Minibinder design against an NlpC/P60 domain-containing protein

The binder covers a patch of exposed strands, with hydrophobic side chains in the middle and polar loops and tyrosines around the rim. This surface belongs to an NlpC/P60 domain-containing protein from Blattabacterium, of which the sequence here may be a single domain.

Target: MIINSKILLFIIFYSHFFSIPFLYGDMRYKKKYERIFFRKKRNHSYNKKNSFQMINNSIIEKAKDYMYTPYKYGGNTKNGIDCSAFIKKVFASHKISLPRITSNQAKKGYFVSKKSLEKGDLLFFATGASKRKINHVGMVIHVDTHNIFFIHASTSNGVTISPFYQKYWNNRFITARRILYSS

Starting minibinder: MPTDPTPPGFNRDFRRRFRRARRRGPQTAPEEYARLSPRLRRMMLRAAGGDERTARKLFALLHDL

Co-folded model of the target and the binder:
Amino acid sequence: MIINSKILLFIIFYSHFFSIPFLYGDMRYKKKYERIFFRKKRNHSYNKKNSFQMINNSIIEKAKDYMYTPYKYGGNTKNGIDCSAFIKKVFASHKISLPRITSNQAKKGYFVSKKSLEKGDLLFFATGASKRKINHVGMVIHVDTHNIFFIHASTSNGVTISPFYQKYWNNRFITARRILYSS
Amino acid sequence: MPTDPTPPGFNRDFRRRFRRARRRGPQTAPEEYARLSPRLRRMMLRAAGGDERTARKLFALLHDL
Repeated sequence: MIINSKILLFIIFYSHFFSIPFLYGDMRYKKKYERIFFRKKRNHSYNKKNSFQMINNSIIEKAKDYMYTPYKYGGNTKNGIDCSAFIKKVFASHKISLPRITSNQAKKGYFVSKKSLEKGDLLFFATGASKRKINHVGMVIHVDTHNIFFIHASTSNGVTISPFYQKYWNNRFITARRILYSS
Repeated sequence: MPTDPTPPGFNRDFRRRFRRARRRGPQTAPEEYARLSPRLRRMMLRAAGGDERTARKLFALLHDL
């Protein structure tokens, strides 16, 4: 008995549909993803505040690429970087120019109070002998009701994430600045 | 000189232990935190200023890198 061409086509069709559970599940996954993506894309183009949040998130992701980079005074590479060079380099990846010197960075953008801190804000500290001389900078990467965390090139630990409300950092905090601001 | 010490960070010893802990398979950050060795838990607490809530969140941030 010759295998009927319709039966053979059905078998070949089913063998191609060995991926049907995958393809069908993939199609459902893609449809859900496309609905979420399309909704986000439309809303994103409509809302300017969301555009700045996405730029901040992208800057934060770039900063995380430097995690564990060793500290080097005057350094500006992944082989060694200082606190202000790290911030300058991360913002420059998004065409935002900042001064090289930490105390000059502290004069850019707009003042932010502690209670108004958001992701992307710069935190400035006095970690030296003078309790008023700004010499250290980091960038806020997370805010919730109990915690604020920032990323920075620390002299002791290289690029790391630290809690803002830890006694050491909170006692040395001087001011905060927001660089990305709609005006 | 300051009277309070500079907070500890995440040195090579921490990173080596952290990476070893993660090789046990995919886990959520809370599940991995619950399984931390006493040494890793102490390192997390010191880095967080002794606050458990802060340590858990800091660990979650490192876990998601």

The binder lays helix 4 across the strands and reaches the rim with its N-terminal loop. All mutations are in the 65-residue binder; residues numbered above 65 belong to the target, as does K64. Structures and binding outcomes alike are predictions, with no measurements behind them.

1. The first trial combines R15L, at a helix 1 arginine resting against target Y68, with G49K, at a loop glycine grazing Q166. Predicted binding is far weaker than for the starting design. No reliable pose emerges, so neither mutation can be singled out.

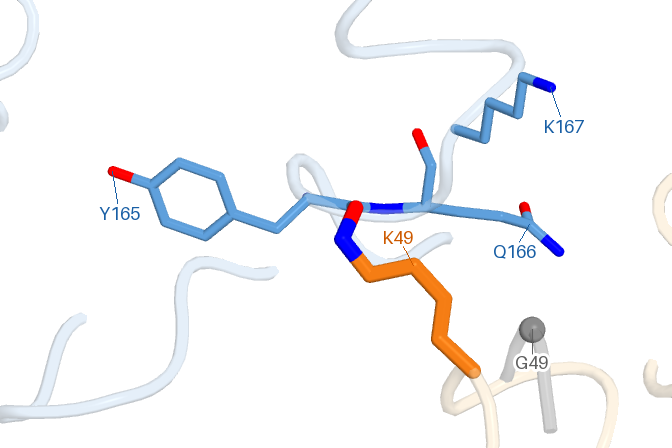
G49K near target Y165, Q166 and K167, with the old side chain gray, the new one orange and target residues blue. Only one of the repeated predictions is pictured each time, with dashes for its possible hydrogen bonds; the text goes by what most predictions agree on, which may be fewer bonds.

2. R46S changes a helix 3 residue whose backbone hydrogen-bonds to target Q166, and L61W enlarges a helix 4 leucine lying on H142, F149 and I161. The variant underperforms badly in silico. Serine keeps the backbone bond, and tryptophan adds contacts with target K64 and I141. The contacts do not explain the loss, though the larger ring may fit awkwardly.

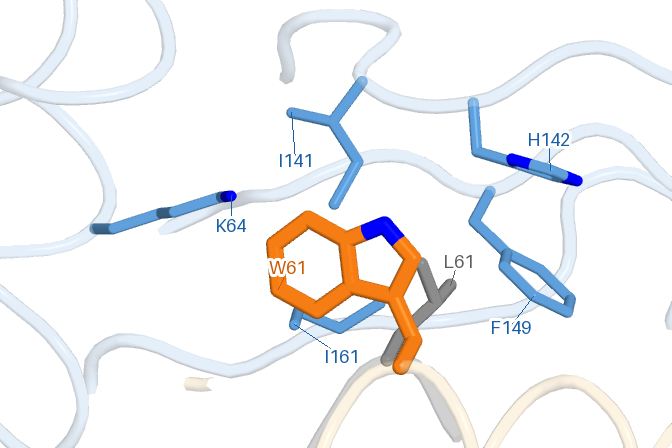
L61W among target K64, I141, H142, F149 and I161.

3. G49N replaces the glycine beside target Q166, while L61R replaces the leucine on H142, F149 and I161. Predicted binding is much weaker, and the binder cannot be placed with confidence. A charge on this largely hydrophobic patch is probably costly, and arginine, like tryptophan, may be too big.

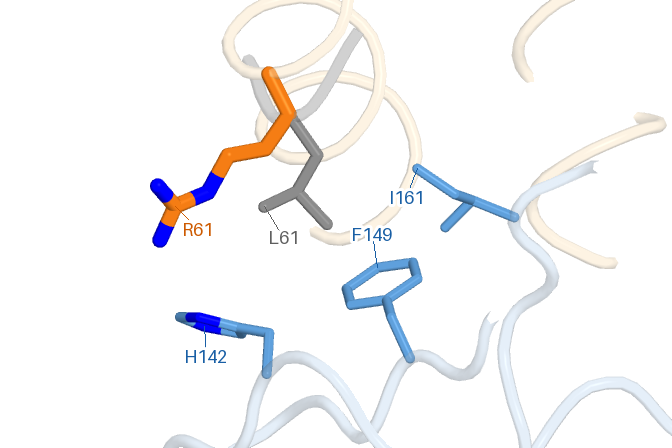
L61R, superimposed on the earlier pose, with target H142, F149 and I161.

4. D4Q neutralizes the loop aspartate that forms a salt bridge with target R172, and L58P changes a helix 4 leucine seated on F149 and I161. This pair underperforms by a wide margin in silico, leaving no dependable pose. Proline lacks the amide hydrogen a helix needs and may distort helix 4, although D4Q could contribute.

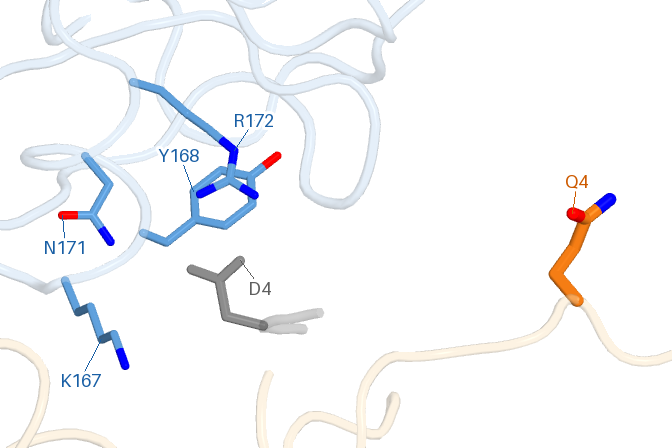
D4Q, superimposed on the earlier pose, with target K167, Y168, N171 and R172.

5. G49Q, next to target Q166, comes with T54I, at a helix 4 threonine that hydrogen-bonds to N147 and touches F149 and P163. Predicted binding is weaker. Q49 meets Q166 and bonds to the K167 backbone, while I54 keeps the packing but has no hydroxyl for N147. The pose shifts, rearranging the N-terminal loop's contacts, so the new bond may not repay what is disturbed.

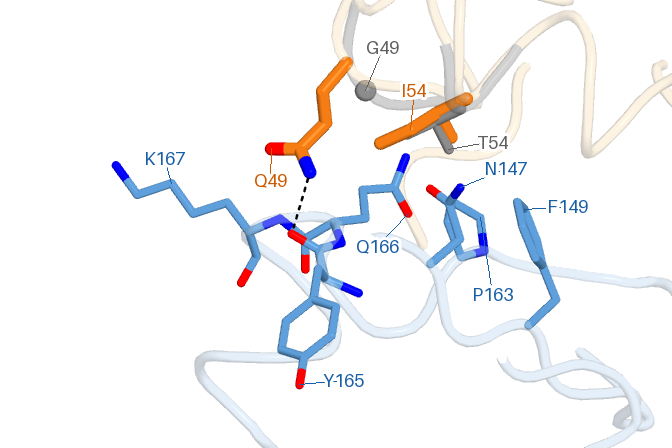
T54I and G49Q with target N147, F149, P163, Y165, Q166 and K167.

6. K57S shortens a helix 4 lysine lying against target H142 and F149, and L65V trims the terminal leucine on target K64 and M67. Predicted binding is essentially unchanged, and the starting design stays. S57 trades H142 for a hydrogen bond to N147, V65 keeps both partners, and binder T6, F10 and R12 gain hydrogen bonds. Gains and losses may simply cancel.

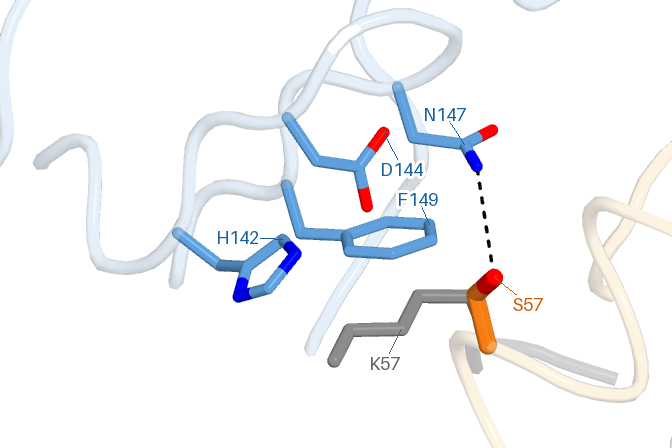
K57S with target H142, D144, N147 and F149.

7. G49N, beside target Q166, is now paired with R53Q, at a helix 4 arginine that leans on H146 and hydrogen-bonds to it. In silico, the design underperforms severely. Q53 still touches H146 but loses the bond, and binder G9 loses its bond to N157, although P7 gains W169. Both G49N variants fare poorly, suggesting that this loop prefers glycine's backbone freedom.

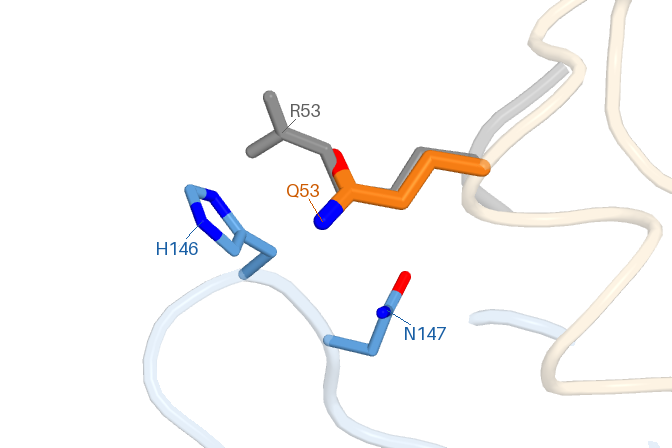
R53Q beside target H146 and N147.

8. T6V changes a loop threonine resting on target Y168, and A21L a helix 1 alanine with no lasting target contact. The variant outperforms the start in silico and becomes the best design so far. V6 touches S156 as well as Y168, binder D51 and T54 gain hydrogen bonds to H146, and R53 moves its bond to T145. A methyl may suit the tyrosine ring better than a hydroxyl, or leucine may steady the fold.

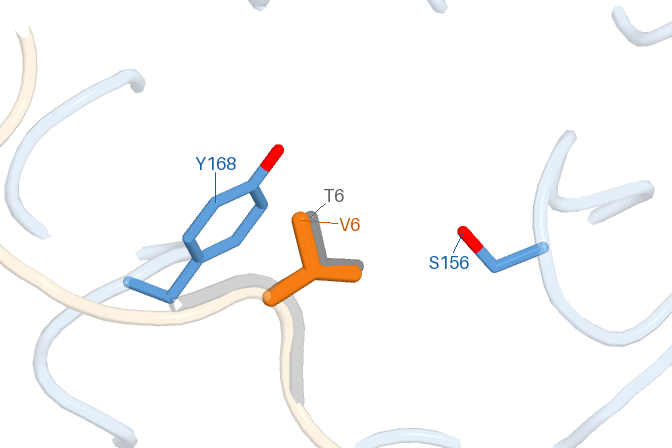
T6V with target S156 and Y168.

9. On this new background, D4A removes the aspartate contacting target Y168 and R172, and P7D replaces a loop proline that touches Q166 and Y168 and bonds through its backbone to N157. The result is weaker predicted binding. In a shifted pose, A4 has no consistent partner, D7 keeps only the backbone bond, and V6 leaves Y168. The loop seems to lose its hold around that tyrosine.

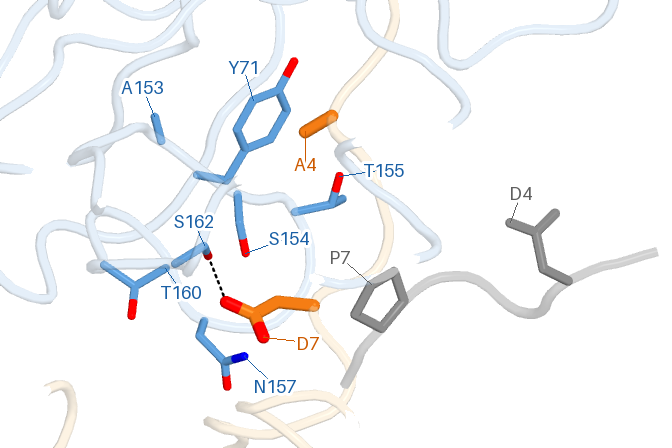
P7D and D4A, with the old binder superimposed on the new pose, near target residues including S154, T155 and N157.

10. G49D puts an acid beside target Q166, and T54A truncates the threonine that bonds to H146 and N147 and touches F149 and P163. Predicted binding is far weaker, with no trustworthy pose. Alanine cannot make threonine's side-chain bonds, but losing the glycine could matter as much.

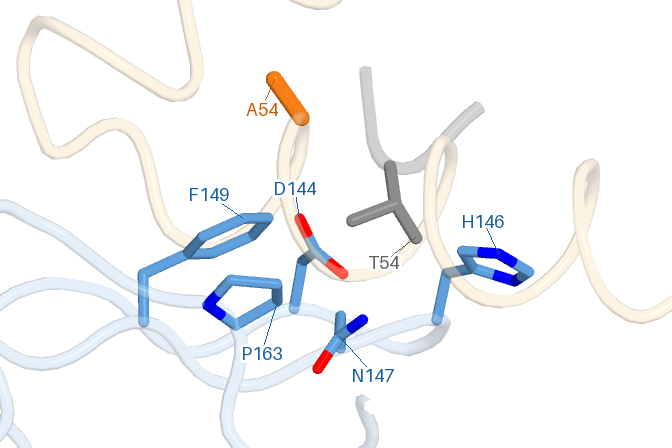
T54A, superimposed on the earlier pose, with target D144, H146, N147, F149 and P163.

11. D4S changes the aspartate on target Y168 and R172, while H63A changes a helix 4 histidine without a regular target partner. Together they underperform in silico. S4 only brushes S156 and Y168, and the pose shifts so that binder P5 takes over Y168 from V6 and P7. Serine is plausibly too short, or lacks the charge, to stand in for aspartate.

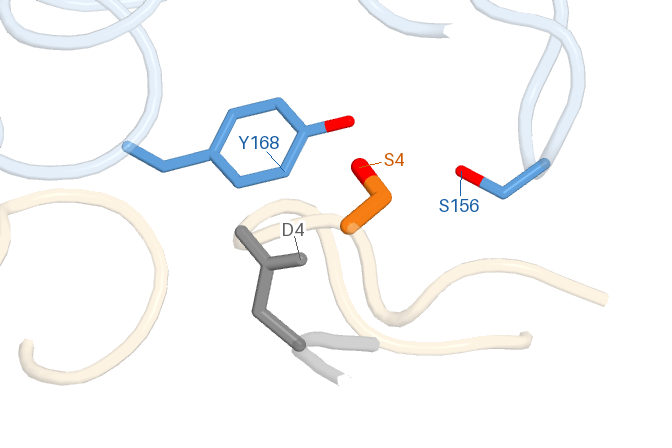
D4S, with the old binder superimposed on the new pose, beside target S156 and Y168.

12. V6W enlarges the valine on target S156 and Y168, and P7A replaces the proline contacting N157, Q166 and Y168. Predicted binding stays about level, so neither is kept. As the pose shifts, W6 lies on T160 and hydrogen-bonds with S156, I161 and S162, while A7 retains the N157 backbone bond. Losing the D4 salt bridge and the bond from binder A47 to Q166 may offset the gains.

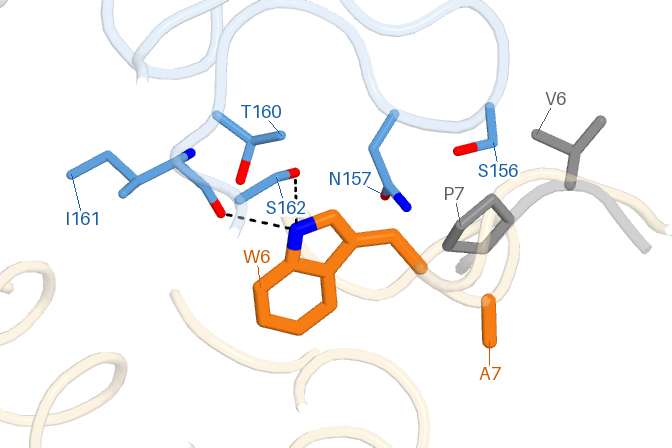
V6W and P7A, with the old binder superimposed on the new pose, near target S156, N157, T160, I161 and S162.

13. D4P, at the aspartate on target Y168 and R172, accompanies A47Q, at a helix 3 alanine whose backbone bonds to Q166. Predicted binding comes out weaker. Both new residues make only glancing contact, and binder P7 lets go of N157 and Q166. Either mutation could be loosening this edge of the interface.

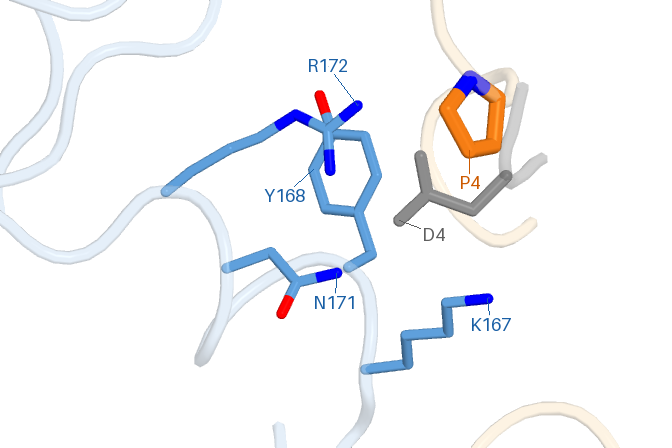
D4P with target K167, Y168, N171 and R172.

14. A47I changes that same alanine by target Q166, and L58P the leucine on F149 and I161. The combination underperforms heavily in silico and gives no convincing pose. Both L58P variants behave this way, consistent with a disrupted helix 4, though neither isolates the proline.

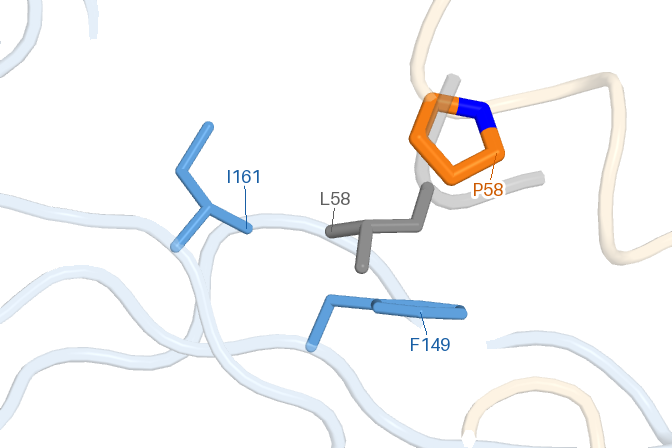
L58P, superimposed on the earlier pose, with target F149 and I161.

15. T28S, in a loop, and P30A, in helix 2, alter residues with no persistent target contact. This variant outperforms the best design so far in silico and replaces it. Neither new residue engages the target, but binder D4 exchanges its salt bridge for an S156 hydrogen bond and contact with W169, P5 takes over Q166 from P7, and V6 leaves Y168. The benefit is presumably indirect, through the binder's fold.

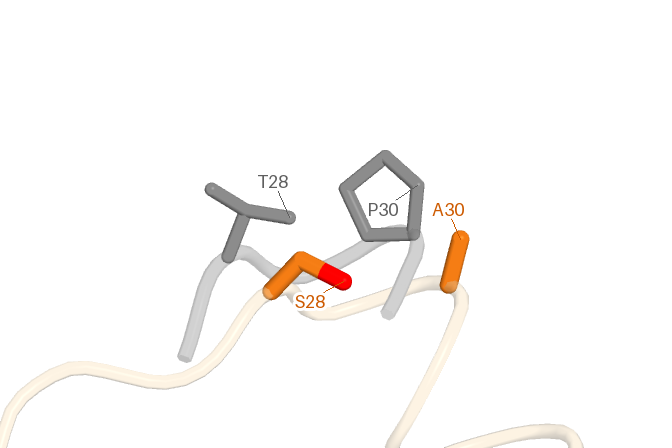
T28S and P30A, with no target residue near enough to draw.

16. P8R replaces a loop proline that skims target N157, and R17Y a helix 1 arginine with no stable target contact. Predicted binding is stronger, and both are kept. R8 still only skims N157 and Y17 finds no steady partner, so the contacts leave this gain unexplained.

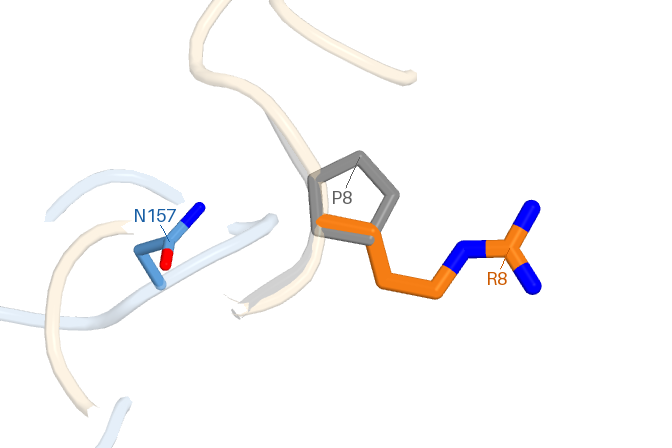
P8R beside target N157.

The best design overall comes from trial 16 and carries T6V, P8R, R17Y, A21L, T28S and P30A. Its predicted binding is far stronger than the starting design's, with a confidently modelled interface.

Final minibinder: MPTDPVPRGFNRDFRRYFRRLRRRGPQSAAEEYARLSPRLRRMMLRAAGGDERTARKLFALLHDL

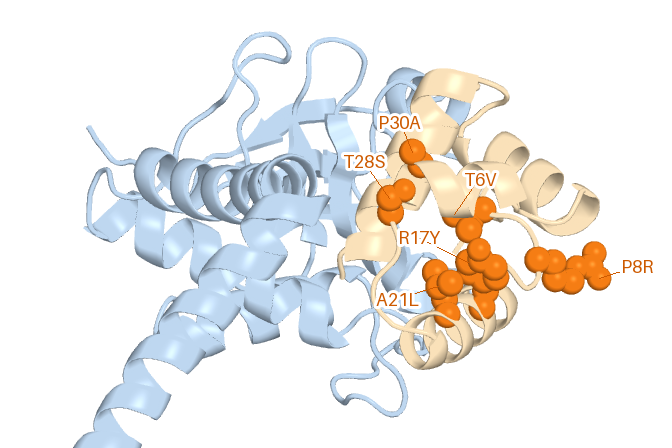
The whole final complex, with the target pale blue, the binder pale orange and side chains that differ from the start as orange spheres.

The predictions favor a binder that covers target F149, I161 and M67 with medium-sized aliphatic side chains, here L58, L61 and L62. Beside these, threonine suits position 54 because it can pack against F149 and P163 while bonding to H146 and N147, and D51 and R53 add bonds to the same target loop. At the other edge, D4 hydrogen-bonds with target S154, T155 and S156, P5 lies against Y168 and W169, and the backbone of V6, P7, F10 and N11 engages N157. N11 and R15 cover target Y68.

The predictions disfavor proline at 58, tryptophan or arginine at 61, and every tested replacement of D4, G49 or T54, though each was tried alongside a second mutation. They tolerate smaller residues at 57 and 65 and do not require the salt bridge to R172. Overall, they favor leaving the contact face of helix 4 intact and tuning the N-terminal loop and the supporting fold.